Side-chain swaps in a nanobody against a beta-lactamase hydrolase-like protein

The target is the beta-lactamase hydrolase-like protein phosphatase-like domain-containing protein from a Nitrospinota bacterium, or possibly one domain of it.

Target sequence: MEYFELAENLVFGRQPGRKDMQTLADQGIRTLVNVRMADEEEPELPPDAEREAAHELGMNFVHIPVNAANISDELSGEIHQKLSEARKDGPVYVH

Starting nanobody, numbered sequentially along the chain: DVQLVESGGGLVQPGGSLRLSCAASESISSNDPNAWYRQGPGEQRELVAVITGNGFTLYADSVKGRFTISRDNAKNMVYLLMSNLRPEDTAVYYCNRGPPDPWGQGTQVTVSS

Predicted structure:
């Protein structure tokens, strides 16, 4: 799975599909962070399915949906704090 | 697969500013994330900034506080506003939605004292 480093233990890449989840786990990803809306049409994996796949593969999963209506300094700060906490456990993949 | 076209690069003095533009030839989903990357001489391409389809932004530590990514969905444009530029920011800058989209030719930014 191709991804790009933003900072230590923080990477960004495309939305993973089911096969991609295994690849991310093999690459050493410890936490998946999904900032997409739950009602997004035609996802690679719906958030509930992504959560189940992550747990089966021993990865943590965080879902913090963001859209134009709810983005704020407060939500952005919450996301950054969760990223900081998760990065202590190992590589975090954001999508 | 959509190739985006970068523009707005140039030669600038340290401390200066530039705004890069990223245009699609076709309409793209407002849900797609966009990112700016750069590749300096002899270096690998590195991610600089990300904007998600819904407006959340992330930045590499090396540019945080100096660069601002934004998008204008009505115009199908993504921008990178670069401020307080340093010689280390010299690179070819690319915008891309990520694999499997092809890379464009990029736009050269040269920061020279």
């Amino acid at each position: 799975m191709e991804y790009f480093e933003l900072a230590e233990n923080l990477v960004f890449g495309r939305q993973p599909g089911r096969k991609d989840m295994q690849t991310l786990a093999d690459q050493g990803i410890r936490t998946l962070v999904n900032v997409r809306m739950a009602d997004e049409e035609e996802p690679e994996l719906p958030p509930d399915a992504e959560r189940e796949a992550a747990h089966e593969l021993g990865m943590n999963f965080v879902h913090i949906p963001v859209n134009a209506a709810n983005i704020s300094d407060e939500l952005s700060g919450e996301i950054h704090q969760k990223l900081s906490e998760a990065r202590k456990d190992g590589p975090v993949y954001v999508h | 697969d959509v190739q985006l076209v970068e523009s707005g690069g140039g030669l600038v003095q340290p401390g200066g500013s530039l705004r890069l533009s990223c245009a699609a030839s076709e309409s793209i989903s407002s849900n797609d994330p966009n990112a700016w990357y750069r590749q300096g001489p002899g270096e690998q391409r590195e991610l600089v900034a990300v904007i998600t389809g819904n407006g959340f932004t992330l930045y590499a530590d090396s540019v945080k506080g100096r660069f601002t990514i934004s998008r204008d969905n009505a115009k199908n444009m993504v921008y990178l506003l670069m401020s307080n530029l340093r010689p280390e920011d010299t690179a070819v800058y690319y915008c891309n939605r990520g694999p499997p989209d092809p890379w464009g030719q990029g736009t050269q930014v040269t920061v020279s004292s």

All structures and outcomes here are computed predictions about the interface, not measurements.

The first candidate, Asn54→Trp + Phe56→Thr, is expected to reduce affinity. In the starting baseline, these CDR2 residues work side by side: Asn54 hydrogen-bonds to the backbone of the target's Val66, while Phe56 rests against its Val66, Ser76, Ile79 and His80. The candidate has no reliable pose, so its contacts cannot be read. Added bulk at 54 or lost hydrophobic surface at 56 could be responsible.

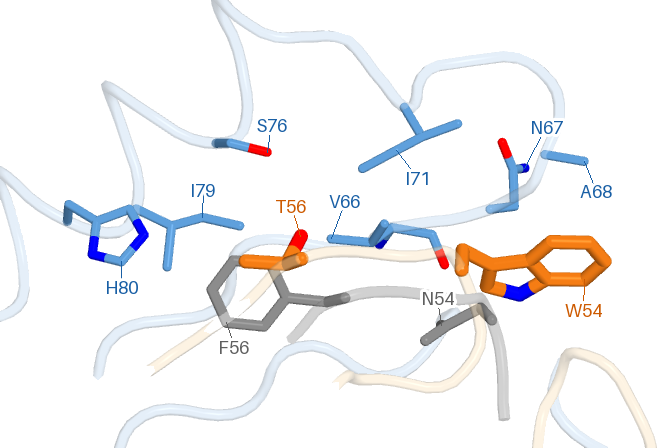
Asn54→Trp + Phe56→Thr near the target's Val66, Asn67, Ile79 and His80, with old side chains gray, new ones orange and target residues blue. These views use one predicted model apiece and draw its polar contacts as dashes; the text goes by what most predictions agree on, which may be fewer bonds.

With Pro33→Leu + Phe56→Ile, computed binding goes down. Pro33, in CDR1, originally lies against the target's Phe12, and this pair removes both its rigid ring and the aromatic ring at 56. Again the nanobody cannot be placed with confidence, and neither swap can be blamed individually.

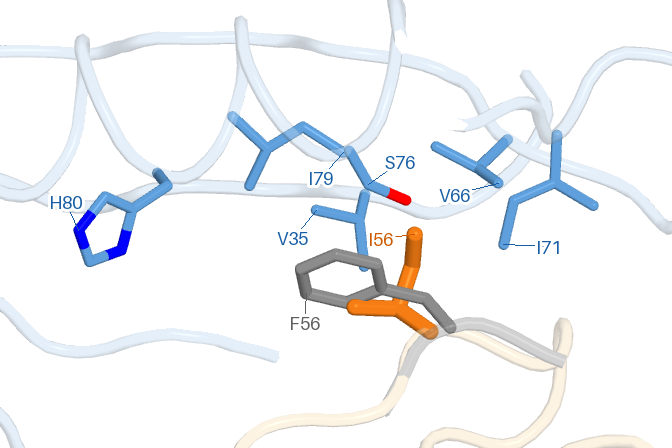
Phe56→Ile beside the target's Val66, Ser76, Ile79 and His80.

Phe56→Leu + Leu58→Phe is predicted to be advantageous. Leu56 keeps the target's Val66, Ser76 and Ile79, gives up His80 and adds Val35 and Ile71. At 58, leucine touched the target's Leu6 and Val94, whereas phenylalanine spans Leu6, Phe12, His80 and Leu83. Moving the ring along CDR2 seems to let it bridge the target's strands and helix. The binder's Asp32 also gains a salt bridge to the target's Arg36. Both swaps enter the baseline.

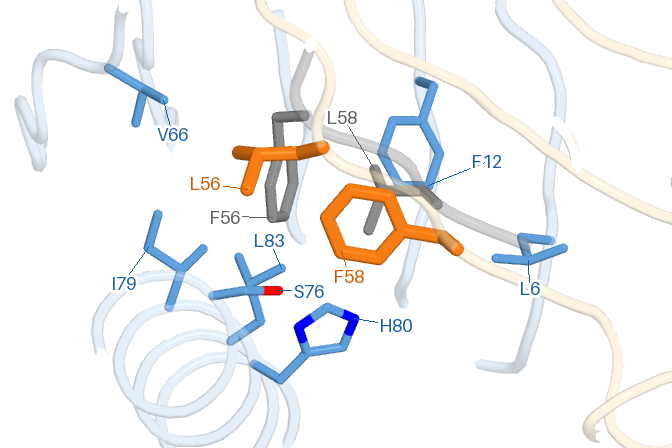
Phe56→Leu + Leu58→Phe among the target's Leu6, Phe12, Val66, Ile79, His80 and Leu83.

Next comes Leu56→Phe + Phe58→Trp, a predicted loss. Phe56 touches only the target's Ile79 and His80, abandoning the wider patch that leucine covered. Trp58 reaches the target's Leu10 but leaves Phe12, and the Asp32 salt bridge disappears. Two enlarged side chains may be more than this surface can seat together.

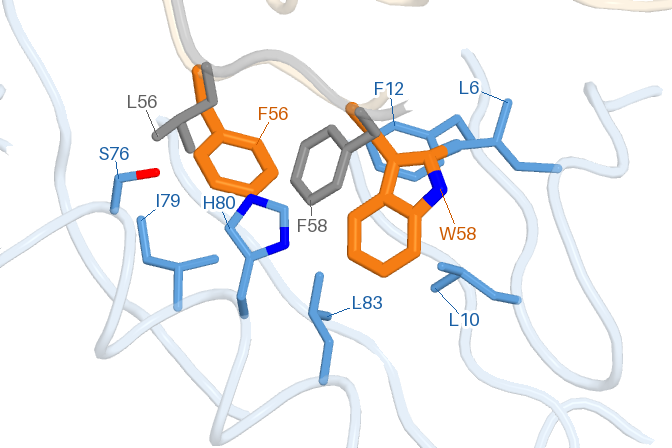
Leu56→Phe + Phe58→Trp with the target's Leu10, Phe12, Ile79, His80 and Leu83.

Asn31→His is predicted to be tolerated, with essentially no change in binding. Like asparagine, histidine at this CDR1 position lies against the target's Glu40 and hydrogen-bonds to it. It adds a backbone hydrogen bond to the target's Arg36, while the binder's Asp32 loses touch with Arg14. These changes may cancel, and the baseline keeps Asn31.

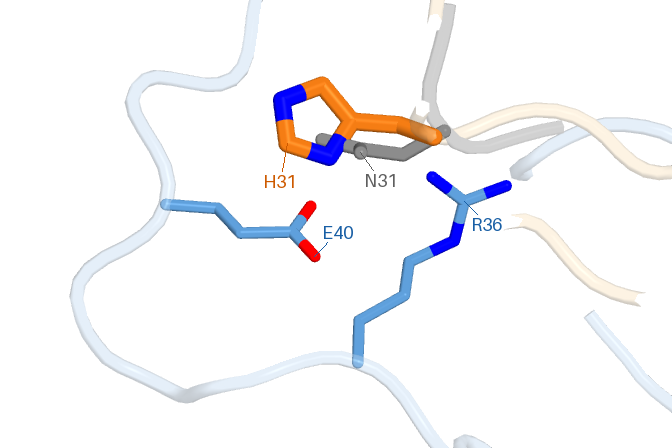
Asn31→His next to the target's Arg36 and Glu40.

Gly98→Phe is expected to enhance affinity greatly. Glycine, lacking a side chain, only grazes the target's Phe4 and Arg14 from CDR3. The new ring packs against Phe4, Phe12, Gly13 and Arg14, and the binder's Pro99 and Pro100 settle onto Arg14 and Phe4 respectively. The likely explanation is that phenylalanine fills a vacant space and buries hydrophobic surface among aromatic neighbours. A few contacts fade elsewhere, but this swap earns credit on its own and joins the baseline.

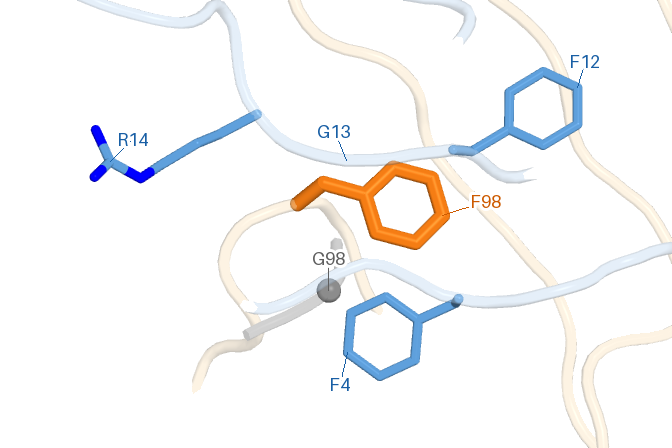
Gly98→Phe among the target's Phe4, Phe12, Gly13 and Arg14.

For Thr57→Ile + Tyr59→Thr in CDR2, the prediction is a loss. Thr57 makes a backbone hydrogen bond to the target's His80, which Ile57 merely brushes. Either residue at 59 hardly reaches the target's Leu6. Isoleucine has the same backbone groups as threonine, so the missing bond suggests that the loop sits differently. The binder's Asp32 also switches its salt bridge from Arg36 to Arg14.

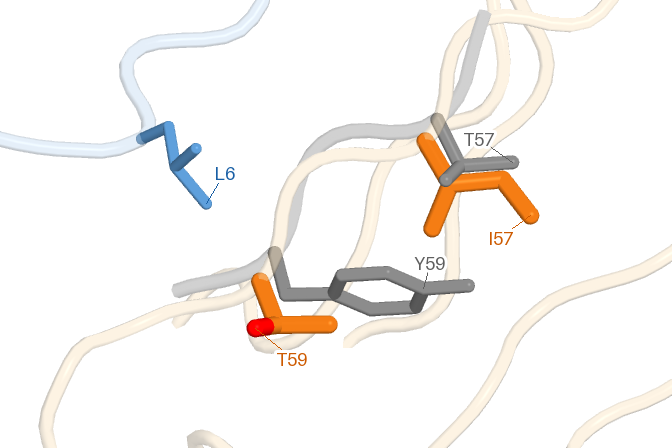
Thr57→Ile + Tyr59→Thr near the target's Leu6.

Computed binding goes down with Asn54→Val + Phe98→Val. Val54 stays against the target's Val66 and Asn67 but cannot supply asparagine's side-chain hydrogen bond. Val98 retains only Phe12 from the patch the ring covered. Given what phenylalanine brought, valine is probably too small there, although the swap at 54 may also contribute.

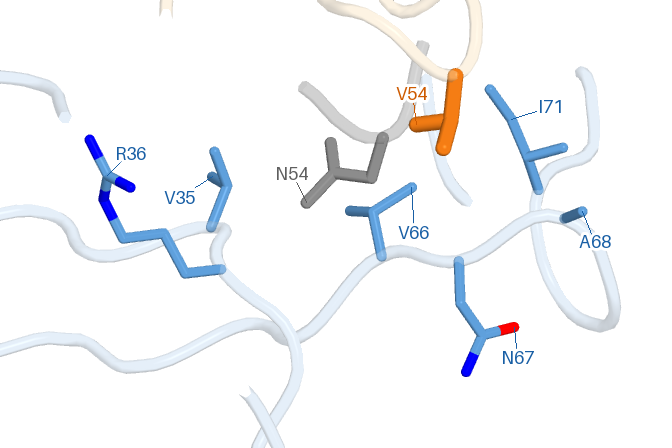
Asn54→Val beside the target's Val66 and Asn67.

Leu56→Phe + Thr57→Asp is predicted to be severely damaging. Phe56 holds only the target's Ile79, and Asp57 makes no lasting contact, so the backbone bond to His80 is gone. The Asp32 salt bridge to the target's Arg36 breaks too. Both swaps appear to loosen CDR2 from the helix, and restoring Phe56 again coincides with narrower packing.

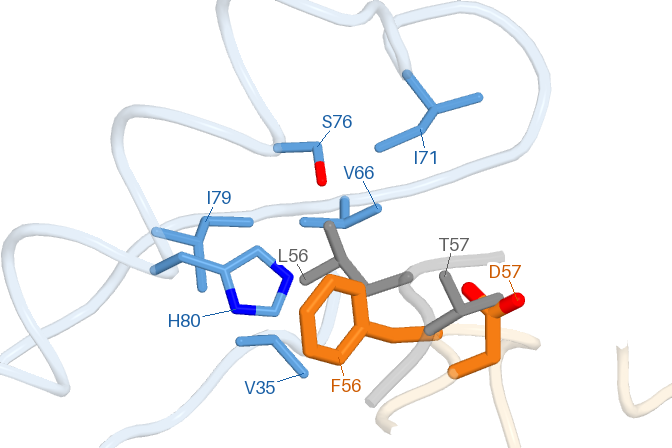
Leu56→Phe + Thr57→Asp by the target's Val66, Ser76, Ile79 and His80.

A large predicted loss follows Phe98→Tyr + Pro100→Gln. Tyr98 gains a hydrogen bond to the backbone of the target's Arg14 but no longer packs against Phe12. Gln100 keeps the target's Glu2 and lets go of Phe4, as the framework's Tyr37 does too. The new polar bond apparently cannot repay the lost packing, and removing proline may also make CDR3 floppier.

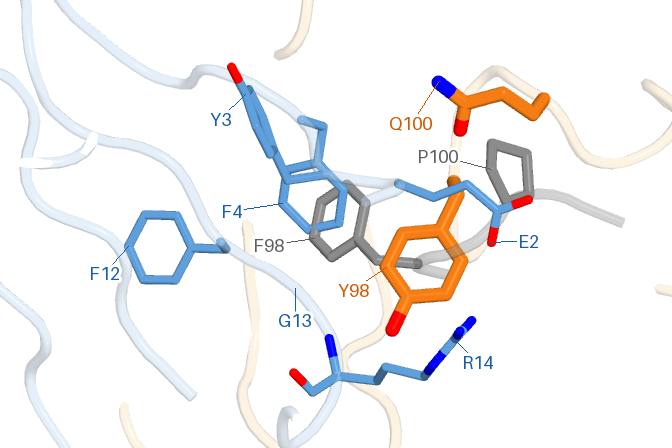
Phe98→Tyr + Pro100→Gln near the target's Glu2, Phe4, Phe12 and Arg14, with the old binder laid onto the new pose.

Asp101→Thr is predicted to be harmful. Neither residue at this CDR3 position has a stable contact with the target, and the only loss seen is between the binder's Thr52 and the target's Val35. The contacts do not really explain the result.

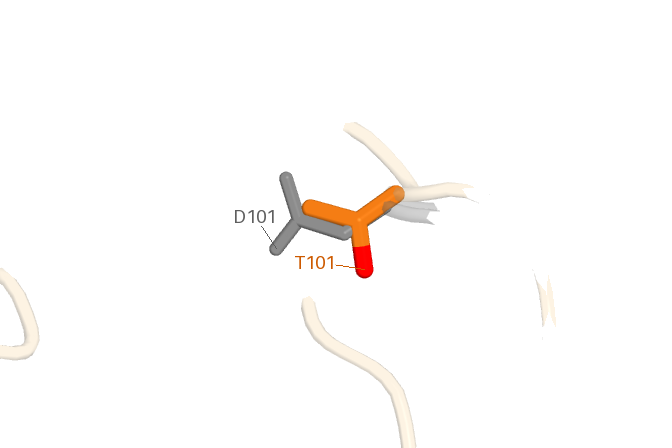
Asp101→Thr, with no target residue close enough to be drawn.

Computed binding goes up with Pro33→Asn + Asn54→Ser. In this baseline Pro33 only skims the target's Arg36, and Asn33 likewise skims Arg36 and His95. Ser54 remains against the target's Val66 and Asn67 without the backbone hydrogen bond, and the Asp32 salt bridge is lost. These contacts leave the gain unexplained, though they suggest that neither polar interaction is indispensable. Both swaps are carried forward.

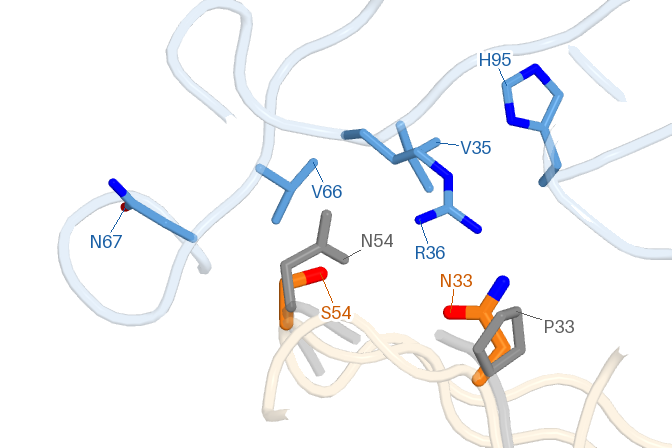
Pro33→Asn + Asn54→Ser near the target's Arg36, Val66, Asn67 and His95.

Asn31→His + Asn34→Met brings a predicted gain. His31 keeps asparagine's packing against the target's Glu40 and adds a backbone hydrogen bond to Arg36. Position 34, also in CDR1, has no persistent target contact before or after, and the binder's Leu56 withdraws from Val35, Val66 and Ile71. Since His31 alone was neutral earlier, the benefit could come from Met34 shaping the loop or from the changed surroundings. The pair becomes part of the baseline.

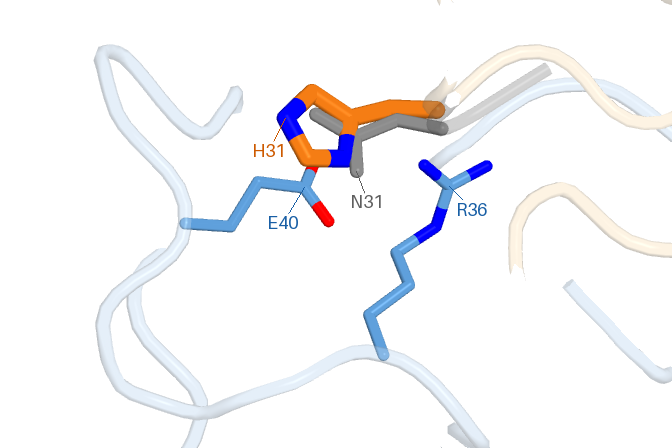
Asn31→His alongside the target's Arg36 and Glu40.

Phe58→Lys + Phe98→His is expected to reduce affinity sharply. Lys58 lies along the target's Leu6, Leu10, Phe12 and His80 but leaves Leu83. His98 still packs against the target's Phe4 and Phe12 and hydrogen-bonds to their backbones, while losing Gly13. The whole nanobody shifts. Placing charged or polar groups on these hydrophobic patches probably costs more in shed water than the new bonds return.

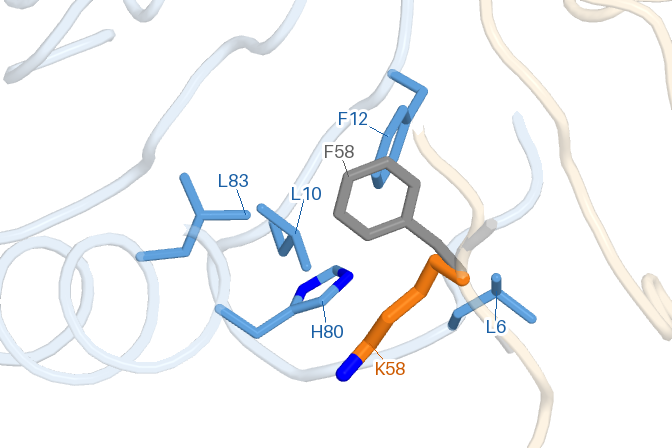
Phe58→Lys among the target's Leu6, Leu10, Phe12, His80 and Leu83.

His31→Gly + Pro99→Asp is predicted to be damaging. Gly31 preserves the backbone bond to the target's Arg36 but has no side chain to lay against Glu40. Pro99 packed against the target's Arg14, which Asp99 scarcely reaches despite its opposite charge, and Pro100 slips off Phe4. Lost packing and looser loops are both plausible causes.

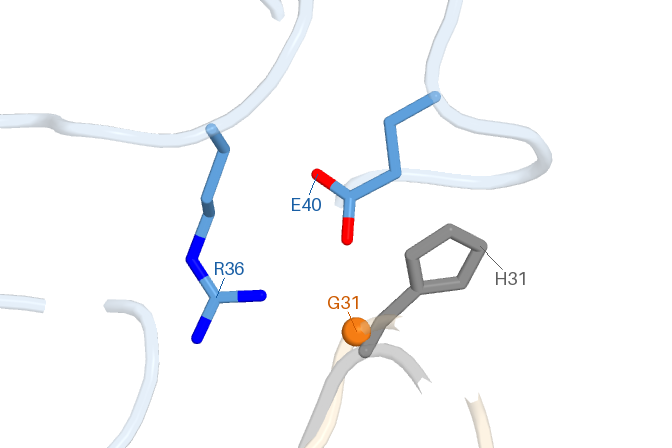
His31→Gly by the target's Arg36 and Glu40.

With Ser54→Thr + Pro100→Ser, computed binding goes down steeply. Thr54 keeps the target's Val66 but loses Asn67, and Ser100 gives up proline's contact with Phe4 without finding another. The binder's His31 also loses its bond to Arg36. Proline may matter both as a nonpolar surface and as a brace for CDR3, but the swap at 54 could share the blame.

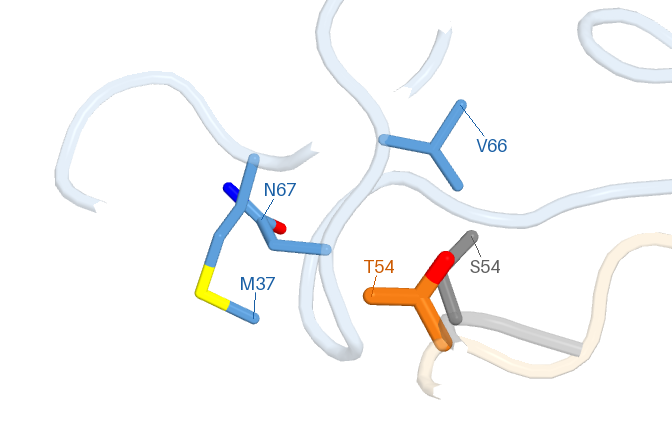
Ser54→Thr near the target's Met37, Val66 and Asn67.

The CDR2 pair Val50→Leu + Gly55→Arg is predicted to be very harmful. Locally little changes: leucine touches the target's Phe12 as valine did, and arginine, like glycine, is only just in reach of Ile71. Farther away, the binder's His31 loses both Arg36 and Glu40. The extra bulk may reposition the nanobody, but the local contacts give no clear reason.

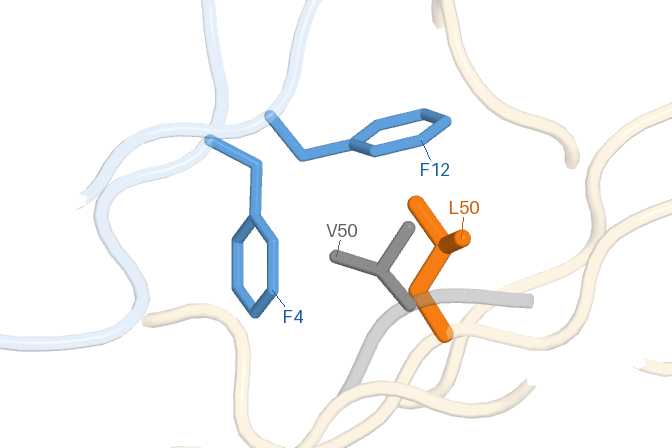
Val50→Leu beside the target's Phe4 and Phe12.

Thr52→Arg + Pro100→Tyr gives a large predicted loss. In CDR2, Arg52 packs against the target's Val35, which threonine only grazed, but brings a positive charge close to the target's Arg36. Tyr100 fails to keep proline's hold on Phe4, and the binder's His31 and Val50 lose their contacts. Charge repulsion and a disturbed CDR3 may both be at work.

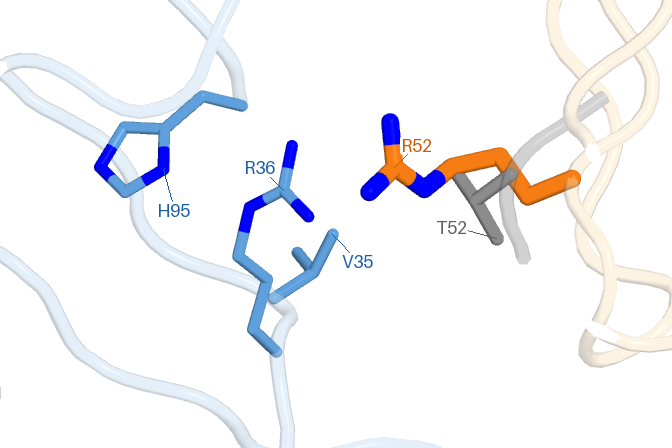
Thr52→Arg near the target's Val35, Arg36 and His95.

Leu56→Asp + Phe58→Trp is expected to reduce affinity heavily. In the baseline, Leu56 sits on the target's Ser76 and Ile79, and Phe58 on Phe12, His80 and Leu83. The candidate yields no trustworthy pose. A carboxylate is probably ill suited beside Ile79, and tryptophan may be too large, in keeping with its earlier appearance.

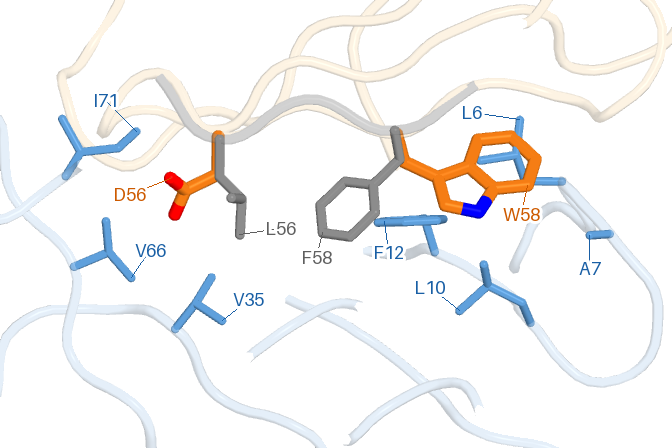
Leu56→Asp + Phe58→Trp laid onto the baseline's pose, near the target's Leu6, Leu10, Phe12, Val35, Val66 and Ile71.

The best design overall is the baseline carrying Asn31→His + Pro33→Asn + Asn34→Met + Asn54→Ser + Phe56→Leu + Leu58→Phe + Gly98→Phe. Its interface is modelled with confidence, and it is predicted to bind far better than the starting nanobody.

Final sequence: DVQLVESGGGLVQPGGSLRLSCAASESISSHDNMAWYRQGPGEQRELVAVITGSGLTFYADSVKGRFTISRDNAKNMVYLLMSNLRPEDTAVYYCNRFPPDPWGQGTQVTVSS

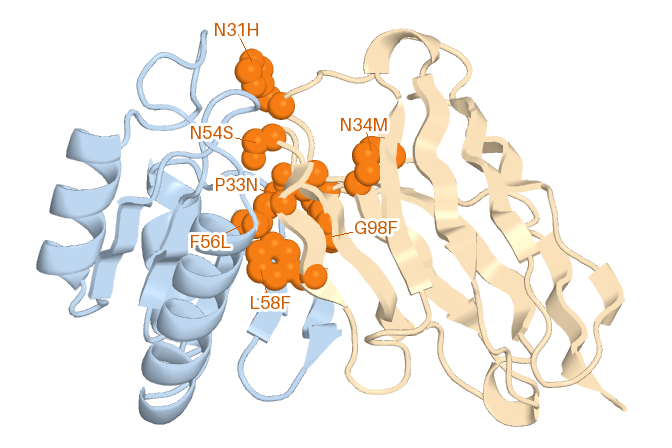
The whole final complex, with the target pale blue, the binder pale orange and side chains that differ from the start as orange spheres.

Above all, the predictions favor hydrophobic packing around the target's Phe4 and Phe12. The clearest evidence is for phenylalanine at binder position 98, supported by Tyr37, Leu47 and Val50, with Pro99 against the target's Arg14 and Pro100 against Phe4. Along the target's helix, they favor leucine at 56 against Ser76 and Ile79, threonine at 57 with its backbone bonded to His80, and phenylalanine at 58 bridging to Phe12. At the edges, they favor a small serine at 54 by the target's Val66 and Asn67, and a side chain at 31, such as histidine, that can lie against Glu40. Asn33, Met34 and Asp101 belong to the preferred design for reasons the contacts do not reveal.

The predictions disfavor smaller or more polar replacements for Phe98, charges or extra bulk at 56 and 58, a positive charge beside the target's Arg36, and replacing the CDR3 prolines, though these warnings all rest on paired swaps. On this surface, an added hydrogen bond is not expected to make up for lost hydrophobic fit.